# Nanobody variants against RQC P-site tRNA stabilizing factor

The target was RQC P-site tRNA stabilizing factor from the Terrabacteria group.

Target sequence: MRLDKFLKVSRLIKRRTVANEVSDTGRVFVNGNPAKPAKQVKEGDVIRIEYANRAVTAKILKVPANNVSVQEAPTLYEIIE

Starting nanobody, numbered sequentially along the chain: EVQLVESGGGLVQPGGSLRLSCAASGFTINVITIIGWVRRAPGKGEELVARLSRFYDTTSYADSVKGRFTISADISKNTAYLQMNSLRVEDTAVYYCAKFVFTVDPDSNDIDYWGQGTLVTVSS

Folding the sequences together gives this model.
């Protein structure tokens, strides 16, 4: 799954304007490397998002085939800070 | 299973105070937790009263309650609170604790779990 799609379906980044801002500043990382929206991600990958002088680090637990419910979205990842 | 159990509602006179509690189970209040309070008055829609984002260390309030209500959380008790001071008749409502879906976006208000509600009646 593309990184940008995973961020959307997991709701880690919901708004396109926020996703564009963090991408333009090189603030999204996959396994420690700056990543572009088209980067393919899989279970076990570690995503770091830096935004507004804060950061969140999440390990991908599940890559869904389709969109998921609002209740399922947080189950797709584990926060590791 | 995620559950939110509200308590502390009741009958109070105008100018009085109440503290609502929201005991969480099935998840731990942590650095990404977003939790808040929504109220429904008879014949009116929902109003987001208070919202706490642990990630941004921010709180927000409806204009109707700003300066009178304070949201907080006690991590050691896995419980969120709404301190309601200077209560008015128009604060009469069922108050629901709500867990919001975490997002980096500061303006998201997607709710994934609701409590069952606690009634607050403000009457002279």
């Amino acid at each position: 799954m593309r990184l940008d799609k995973f961020l959307k379906v997991s709701r880690l980044i919901k708004r396109r304007t926020v996703a564009n801002e963090v991408s333009d500043t090189g603030r999204v990382f996959v396994n420690g490397n700056p990543a572009k929206p088209a980067k393919q991600v899989k279970e076990g990958d570690v995503i770091r998002i830096e935004y507004a002088n804060r950061a969140v680090t999440a390990k991908i637990l599940k890559v869904p085939a389709n969109n998921v419910s609002v209740q399922e979205a947080p189950t797709l990842y584990e926060i590791i800070e | 299973e995620v559950q939110l159990v509200e308590s502390g509602g009741g009958l109070v006179q105008p100018g009085g105070s109440l503290r609502l509690s929201c005991a969480a189970s099935g998840f731990t209040i942590n650095v990404i937790t977003i939790i808040g309070w929504v109220r429904r008055a008879p014949g009116k829609g929902e109003e987001l009263v208070a919202r706490l984002s642990r990630f941004y260390d921010t709180t927000s309030y409806a204009d109707s309650v700003k300066g009178r209500f304070t949201i907080s959380a006690d991590i050691s008790k896995n419980t969120a609170y709404l301190q309601m001071n200077s209560l008015r008749v128009e604060d009469t409502a069922v108050y629901y604790c709500a867990k919001f879906v975490f997002t980096v976006d500061p303006d998201s208000n997607d709710i994934d779990y609701w409590g069952q509600g606690t009634l607050v009646t403000v009457s002279s």

All binding outcomes here were computed from predicted structures, and nothing was measured.

## I32F

With I32F in CDR1, binding was expected to fall far below that of the starting design. The binder's I32 had rested against target I79, and the phenylalanine variant could not be placed reliably. The larger ring may have been hard to accommodate in this background, but there were no trustworthy contacts to confirm that. The start remained the current lead.

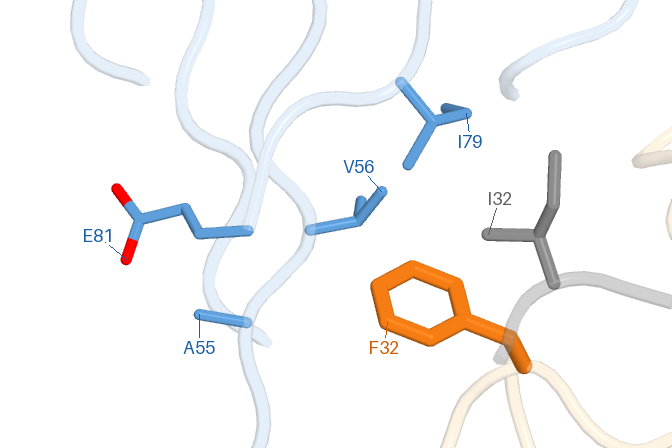
I32F near target A55, V56, I79 and E81, with the old side chain gray, the new one orange and target residues blue. In every panel, a dashed line is a polar contact in that particular model; the description keeps to bonds found in a majority of the models.

## F55N+D107N

Relative to the current lead, F55N+D107N sharply lowered predicted affinity. In CDR2, F55 had covered target strand residues R54, A55 and V56, while D107 in CDR3 only grazed target R15. The variant had no dependable binding mode. Trading a broad hydrophobic ring for a small amide seemed the likelier cause, although the swaps were not separated.

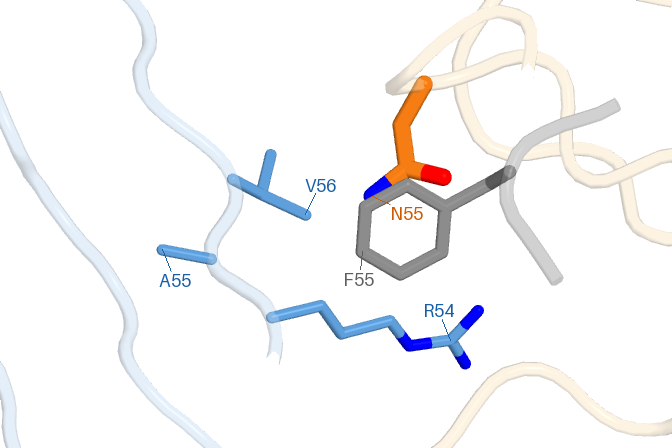
F55N beside target R54, A55 and V56.

## V104P

V104P came out as a likely much looser binder. In CDR3, V104 had made a main-chain hydrogen bond with target L12 and nestled against I13, I49 and Y51. Proline lacks an amide hydrogen and restricts the backbone, so it plausibly disrupted that pairing, though the variant's placement was too uncertain to tell.

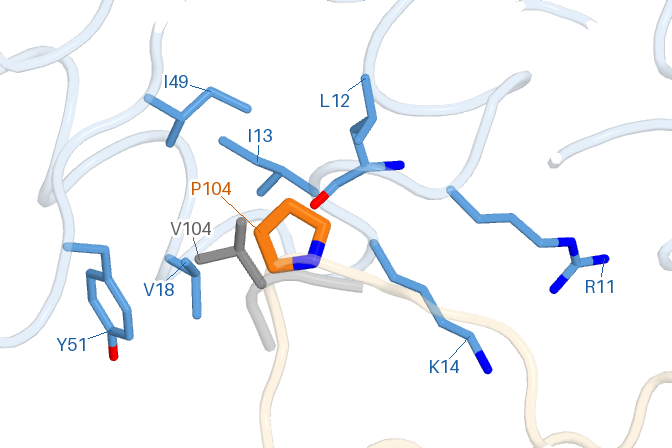
V104P, laid onto the earlier design's pose, near target L12, I13, I49 and Y51.

## V101K+V104I

For V101K+V104I, the modelled interface was far worse, and no convincing arrangement emerged. The binder's V101 had lain against target R11 and V70, so lysine would have brought a positive charge next to an arginine. Isoleucine added bulk near target I13, I49 and Y51. This variant alone could not apportion the blame.

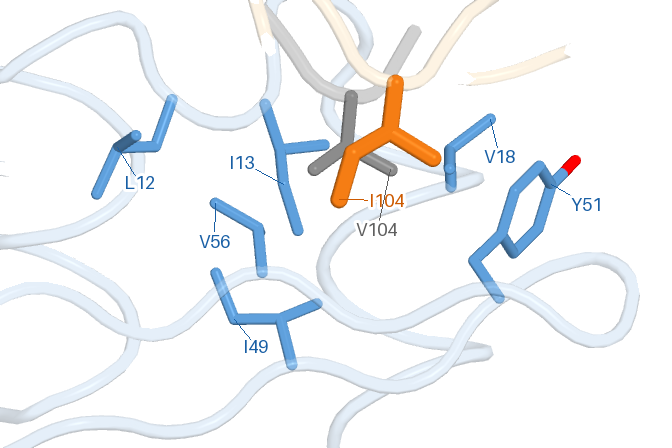
V104I among target L12, I13, I49 and Y51.

## Y56F+F102M

The prediction was that Y56F+F102M greatly weakened the interface, leaving the binder's position unresolved. Its Y56 had contacted target Y51 and R54, with a backbone hydrogen bond to R54, and its F102 had sat on target L12 and V56. One swap removed a hydroxyl and the other replaced a rigid ring with a flexible chain; either could have mattered.

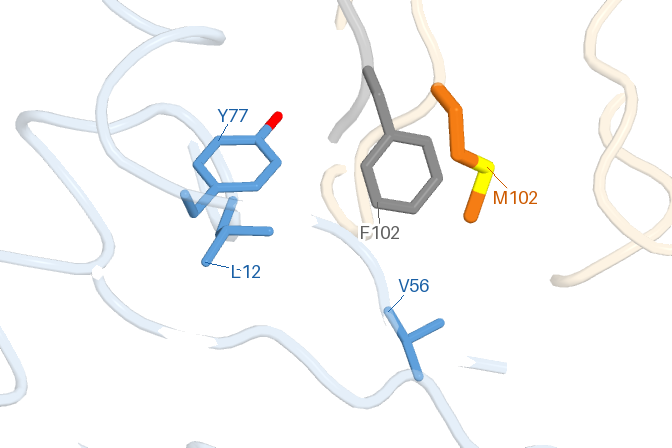
F102M beside target L12, V56 and Y77.

## V31T

With V31T, binding was expected to increase over the starting design. The binder's V31 had leaned on target E81, whereas threonine kept no lasting target contact. A polar group of similar size may have suited a spot near a carboxylate better, but no new interaction explained the gain. This variant became the current lead.

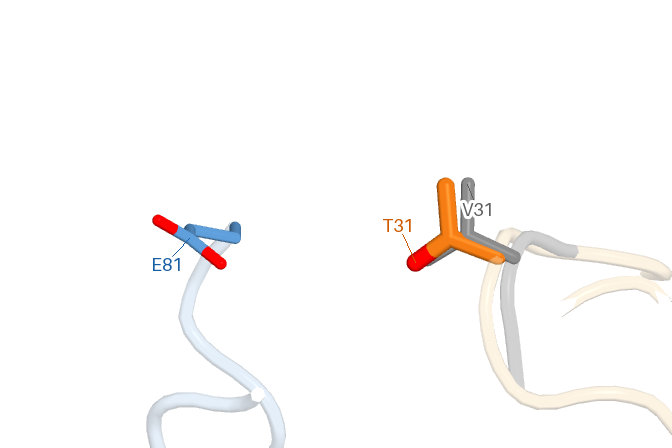
V31T beside target E81.

## D112S+Y113H

Adding D112S+Y113H in CDR3 raised predicted affinity. Serine kept the backbone hydrogen bond to target Q71 but gave up the aspartate's packing against V70 and Q71, while histidine lay against Q71 as tyrosine had. The binder's V104 also lost touch with target I49. Removing a charge beside hydrophobic V70 may have helped, though neither swap was isolated. Both were carried forward.

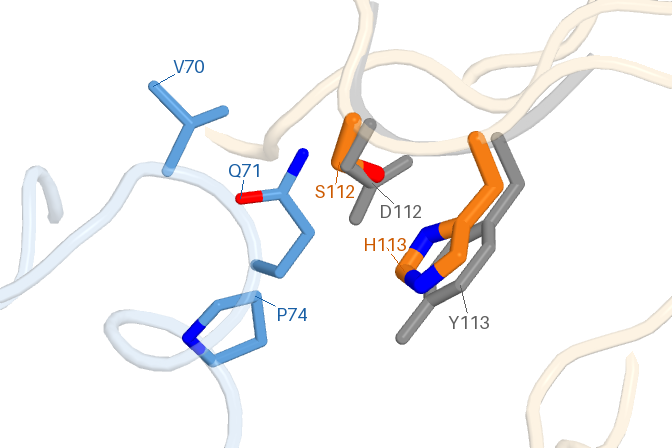
D112S+Y113H near target V70, Q71 and P74.

## I32F on V31T+D112S+Y113H

In this background, I32F gave a likely tighter binder than the current lead. Where isoleucine had reached only target I79, the ring spanned V56, I79 and E81. Elsewhere, the binder's F55 gained a backbone hydrogen bond to target R54, V101 reached target P74, and V104 regained target I49, while T103 and D105 let go of target K14.

Broader coverage of the target's strands probably outweighed those losses. Since the same swap had fared badly in the starting design, its benefit apparently depended on the intervening changes. It joined the current lead.

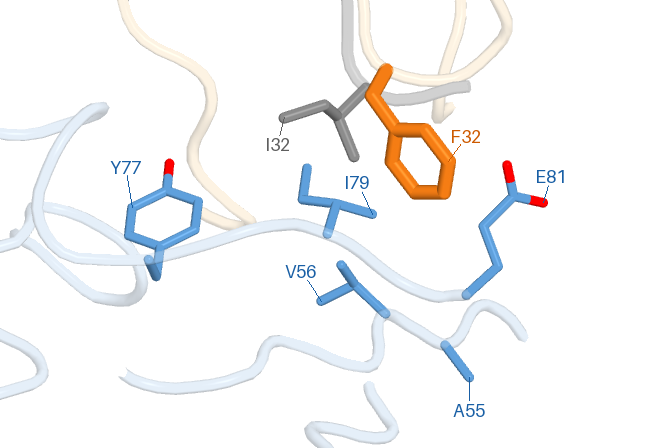
I32F with target A55, V56, Y77, I79 and E81.

## F32Y+F102W

For F32Y+F102W, computed binding was far worse. Tyrosine kept the same target partners as F32, but tryptophan left target L12 and V56 and sat on Y77 and I79. The binder also lost the contact of F55 with target V56 and the salt bridge from D57 to target R54. The bulky indole may have disturbed the fit around V56, although a cost from the new hydroxyl could not be excluded.

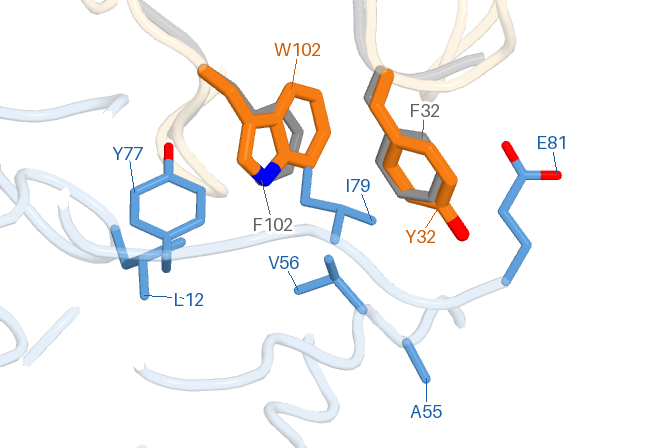
F32Y+F102W near target L12, V56, Y77, I79 and E81.

## D107F+S108K

Modelling indicated that D107F+S108K severely weakened the interface, with no reliable placement of the binder. In the current lead, D107 formed a salt bridge with target R15, and S108 brushed target K14. Removing an acid and adding a lysine probably made CDR3 a poorer match for this basic target loop.

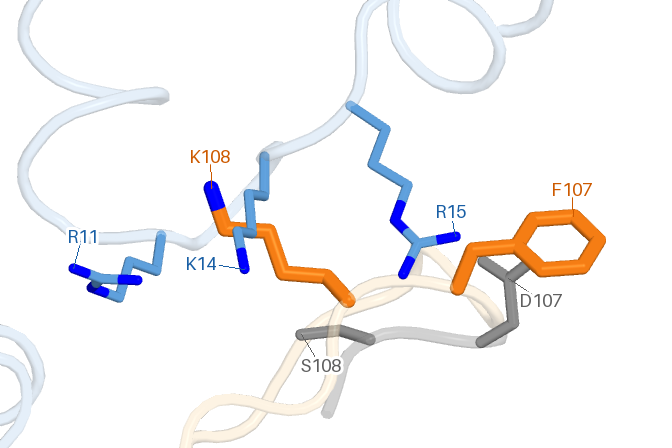
D107F+S108K, laid onto the earlier design's pose, near target R11, K14 and R15.

## S53D

Once S53D was introduced into CDR2, binding was expected to increase. Neither serine nor aspartate held a persistent contact with the target, so the contacts did not explain the result. An effect on loop shape or a longer-range attraction to the target's basic residues was conceivable. The swap was kept in the current lead.

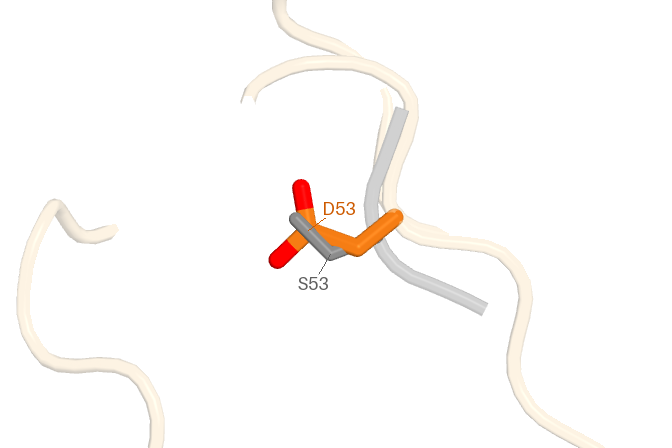
S53D, with no target residue close enough to draw.

## P106Y

P106Y left predicted affinity far below that of the current lead. The CDR3 proline had only skimmed target Y51, and tyrosine found no stable partner. Meanwhile, target R54 lost its backbone hydrogen bond with binder Y56 and its salt bridge with binder D57, and target I49 lost binder V104. These scattered losses suggested that proline helped by holding the loop in shape.

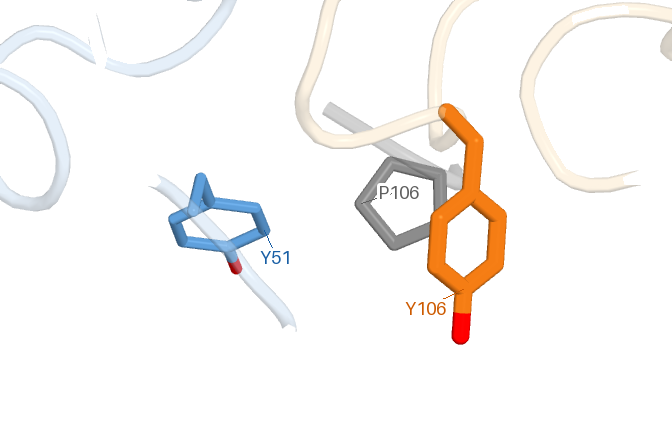
P106Y beside target Y51.

## F55E

F55E was scored as a likely much looser binder, without a credible bound arrangement. The binder's F55 had lain across target R54, A55 and V56, with a backbone hydrogen bond to R54. Glutamate might look like a partner for that arginine, but it could offer little of the ring's flat, nonpolar surface. Together with the earlier variant containing F55N, this pointed to a need for hydrophobic packing here.

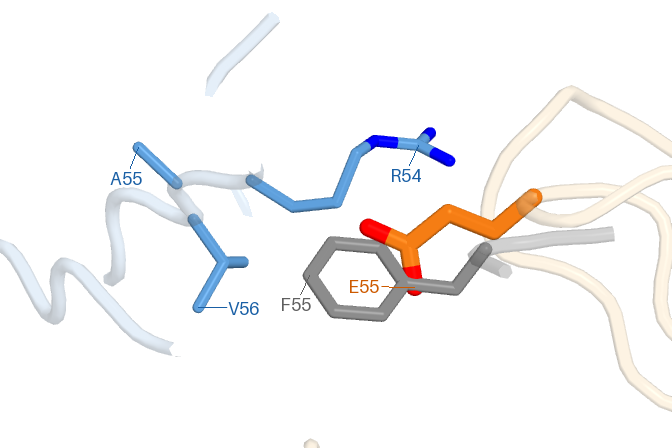
F55E beside target R54, A55 and V56.

## F32L

For F32L, the modelled interface was much worse. Leucine retained target I79 but lost V56 and E81, leaving the same limited contact as the original isoleucine. Hydrophobicity alone seemed insufficient: in this background, the position apparently needed the reach of a ring.

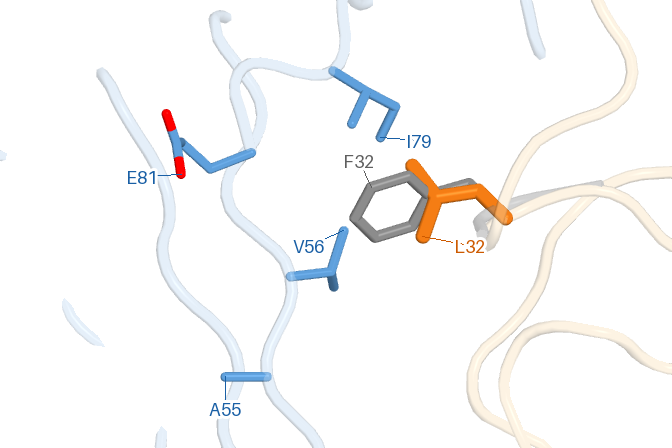
F32L near target A55, V56, I79 and E81.

## Y56I

The calculation had Y56I weakening the interface. The binder's tyrosine had pressed against target R54 and made a backbone hydrogen bond to it, whereas isoleucine made only glancing contact with target A52 and R54. A shorter, beta-branched side chain probably could not lie along the arginine in the same way.

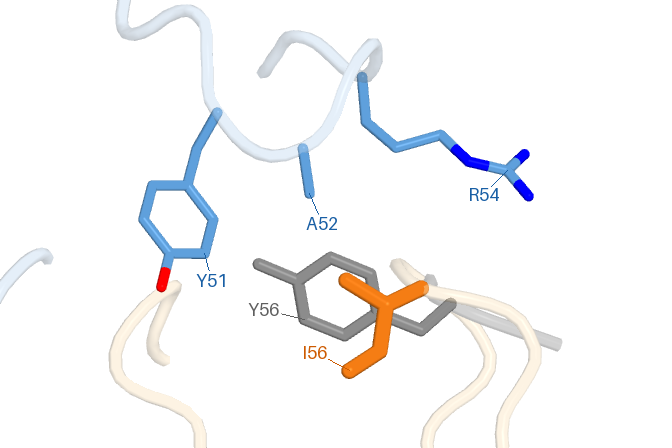
Y56I near target Y51, A52 and R54.

## V104I

With V104I alone, binding was expected to stay about level with the current lead. Isoleucine preserved the main-chain hydrogen bond with target L12 and the contact with I13, while exchanging I49 for Y51. That tolerance cast suspicion on V101K in the earlier pair, although the background had since changed. Valine was retained.

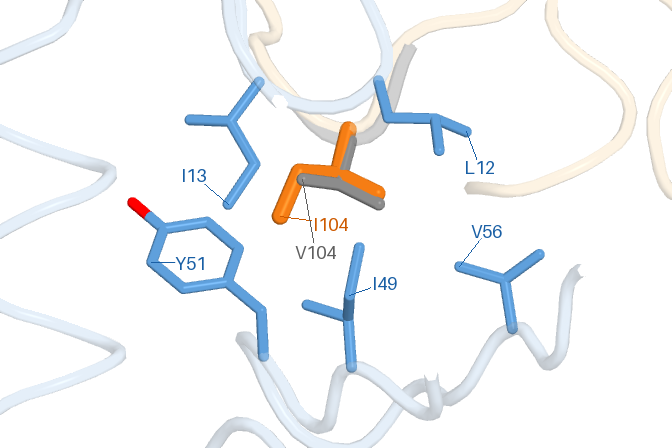
V104I among target L12, I13, I49, Y51 and V56.

## D110Y+S112Y

Relative to the current lead, D110Y+S112Y lowered predicted affinity steeply. The binder's D110 had formed salt bridges with target R11 and K14; tyrosine merely lay against them and V70. At binder position 112, a light touch on target V70 and Q71 became packing on Q71 and P74. Binder Y56 also lost its backbone hydrogen bond to target R54, and V101 lost target V70. The added aromatic surface apparently did not make up for the lost charge pairing and other contacts.

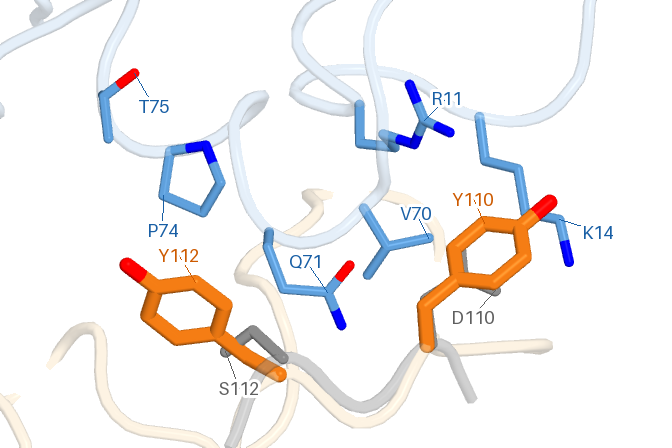
D110Y+S112Y near target R11, K14, V70, Q71 and P74.

## V31T+I32F+S53D+D112S+Y113H

The best design of the series carried V31T+I32F+S53D+D112S+Y113H. It was predicted to bind far better than the start, with a confidently modelled interface.

Final sequence: EVQLVESGGGLVQPGGSLRLSCAASGFTINTFTIIGWVRRAPGKGEELVARLDRFYDTTSYADSVKGRFTISADISKNTAYLQMNSLRVEDTAVYYCAKFVFTVDPDSNDISHWGQGTLVTVSS

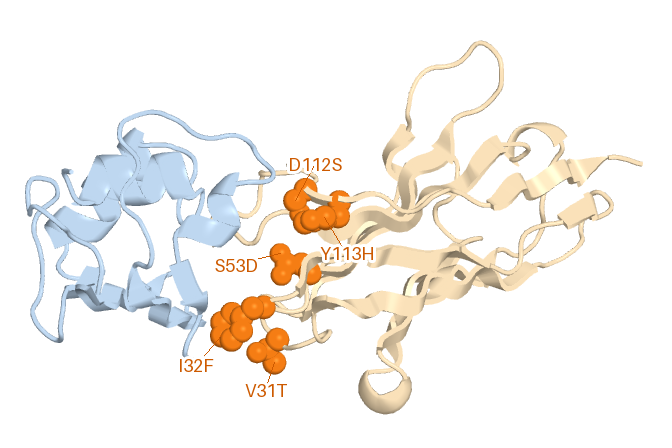
The whole final complex, with the target pale blue, the binder pale orange and side chains that differ from the start as orange spheres.

The predictions favored aromatic side chains over the target's strands: binder F32, F55 and F102 around target V56, and Y56 along target R54, which also paired with binder D57. F32 paid off only once V31T and D112S+Y113H were present. In CDR3, they favored compact hydrophobic residues, with valine at 101 and valine or isoleucine at 104, and designs that kept the hydrogen bonds from T103 and V104 to the target backbone. The target's basic loop was best met by acids, with binder D105 facing R15 and D110 facing R11 and K14. Polar residues at binder positions 31 and 53 helped without steady contact.

The predictions argued against a polar replacement for binder F55, aliphatic residues at 32 or 56 in the later background, proline at 104, and replacing P106 with tyrosine. On the less certain evidence of paired swaps, they also discouraged changing F102, placing lysines near the basic loop, and trading CDR3's salt-bridging acids for rings.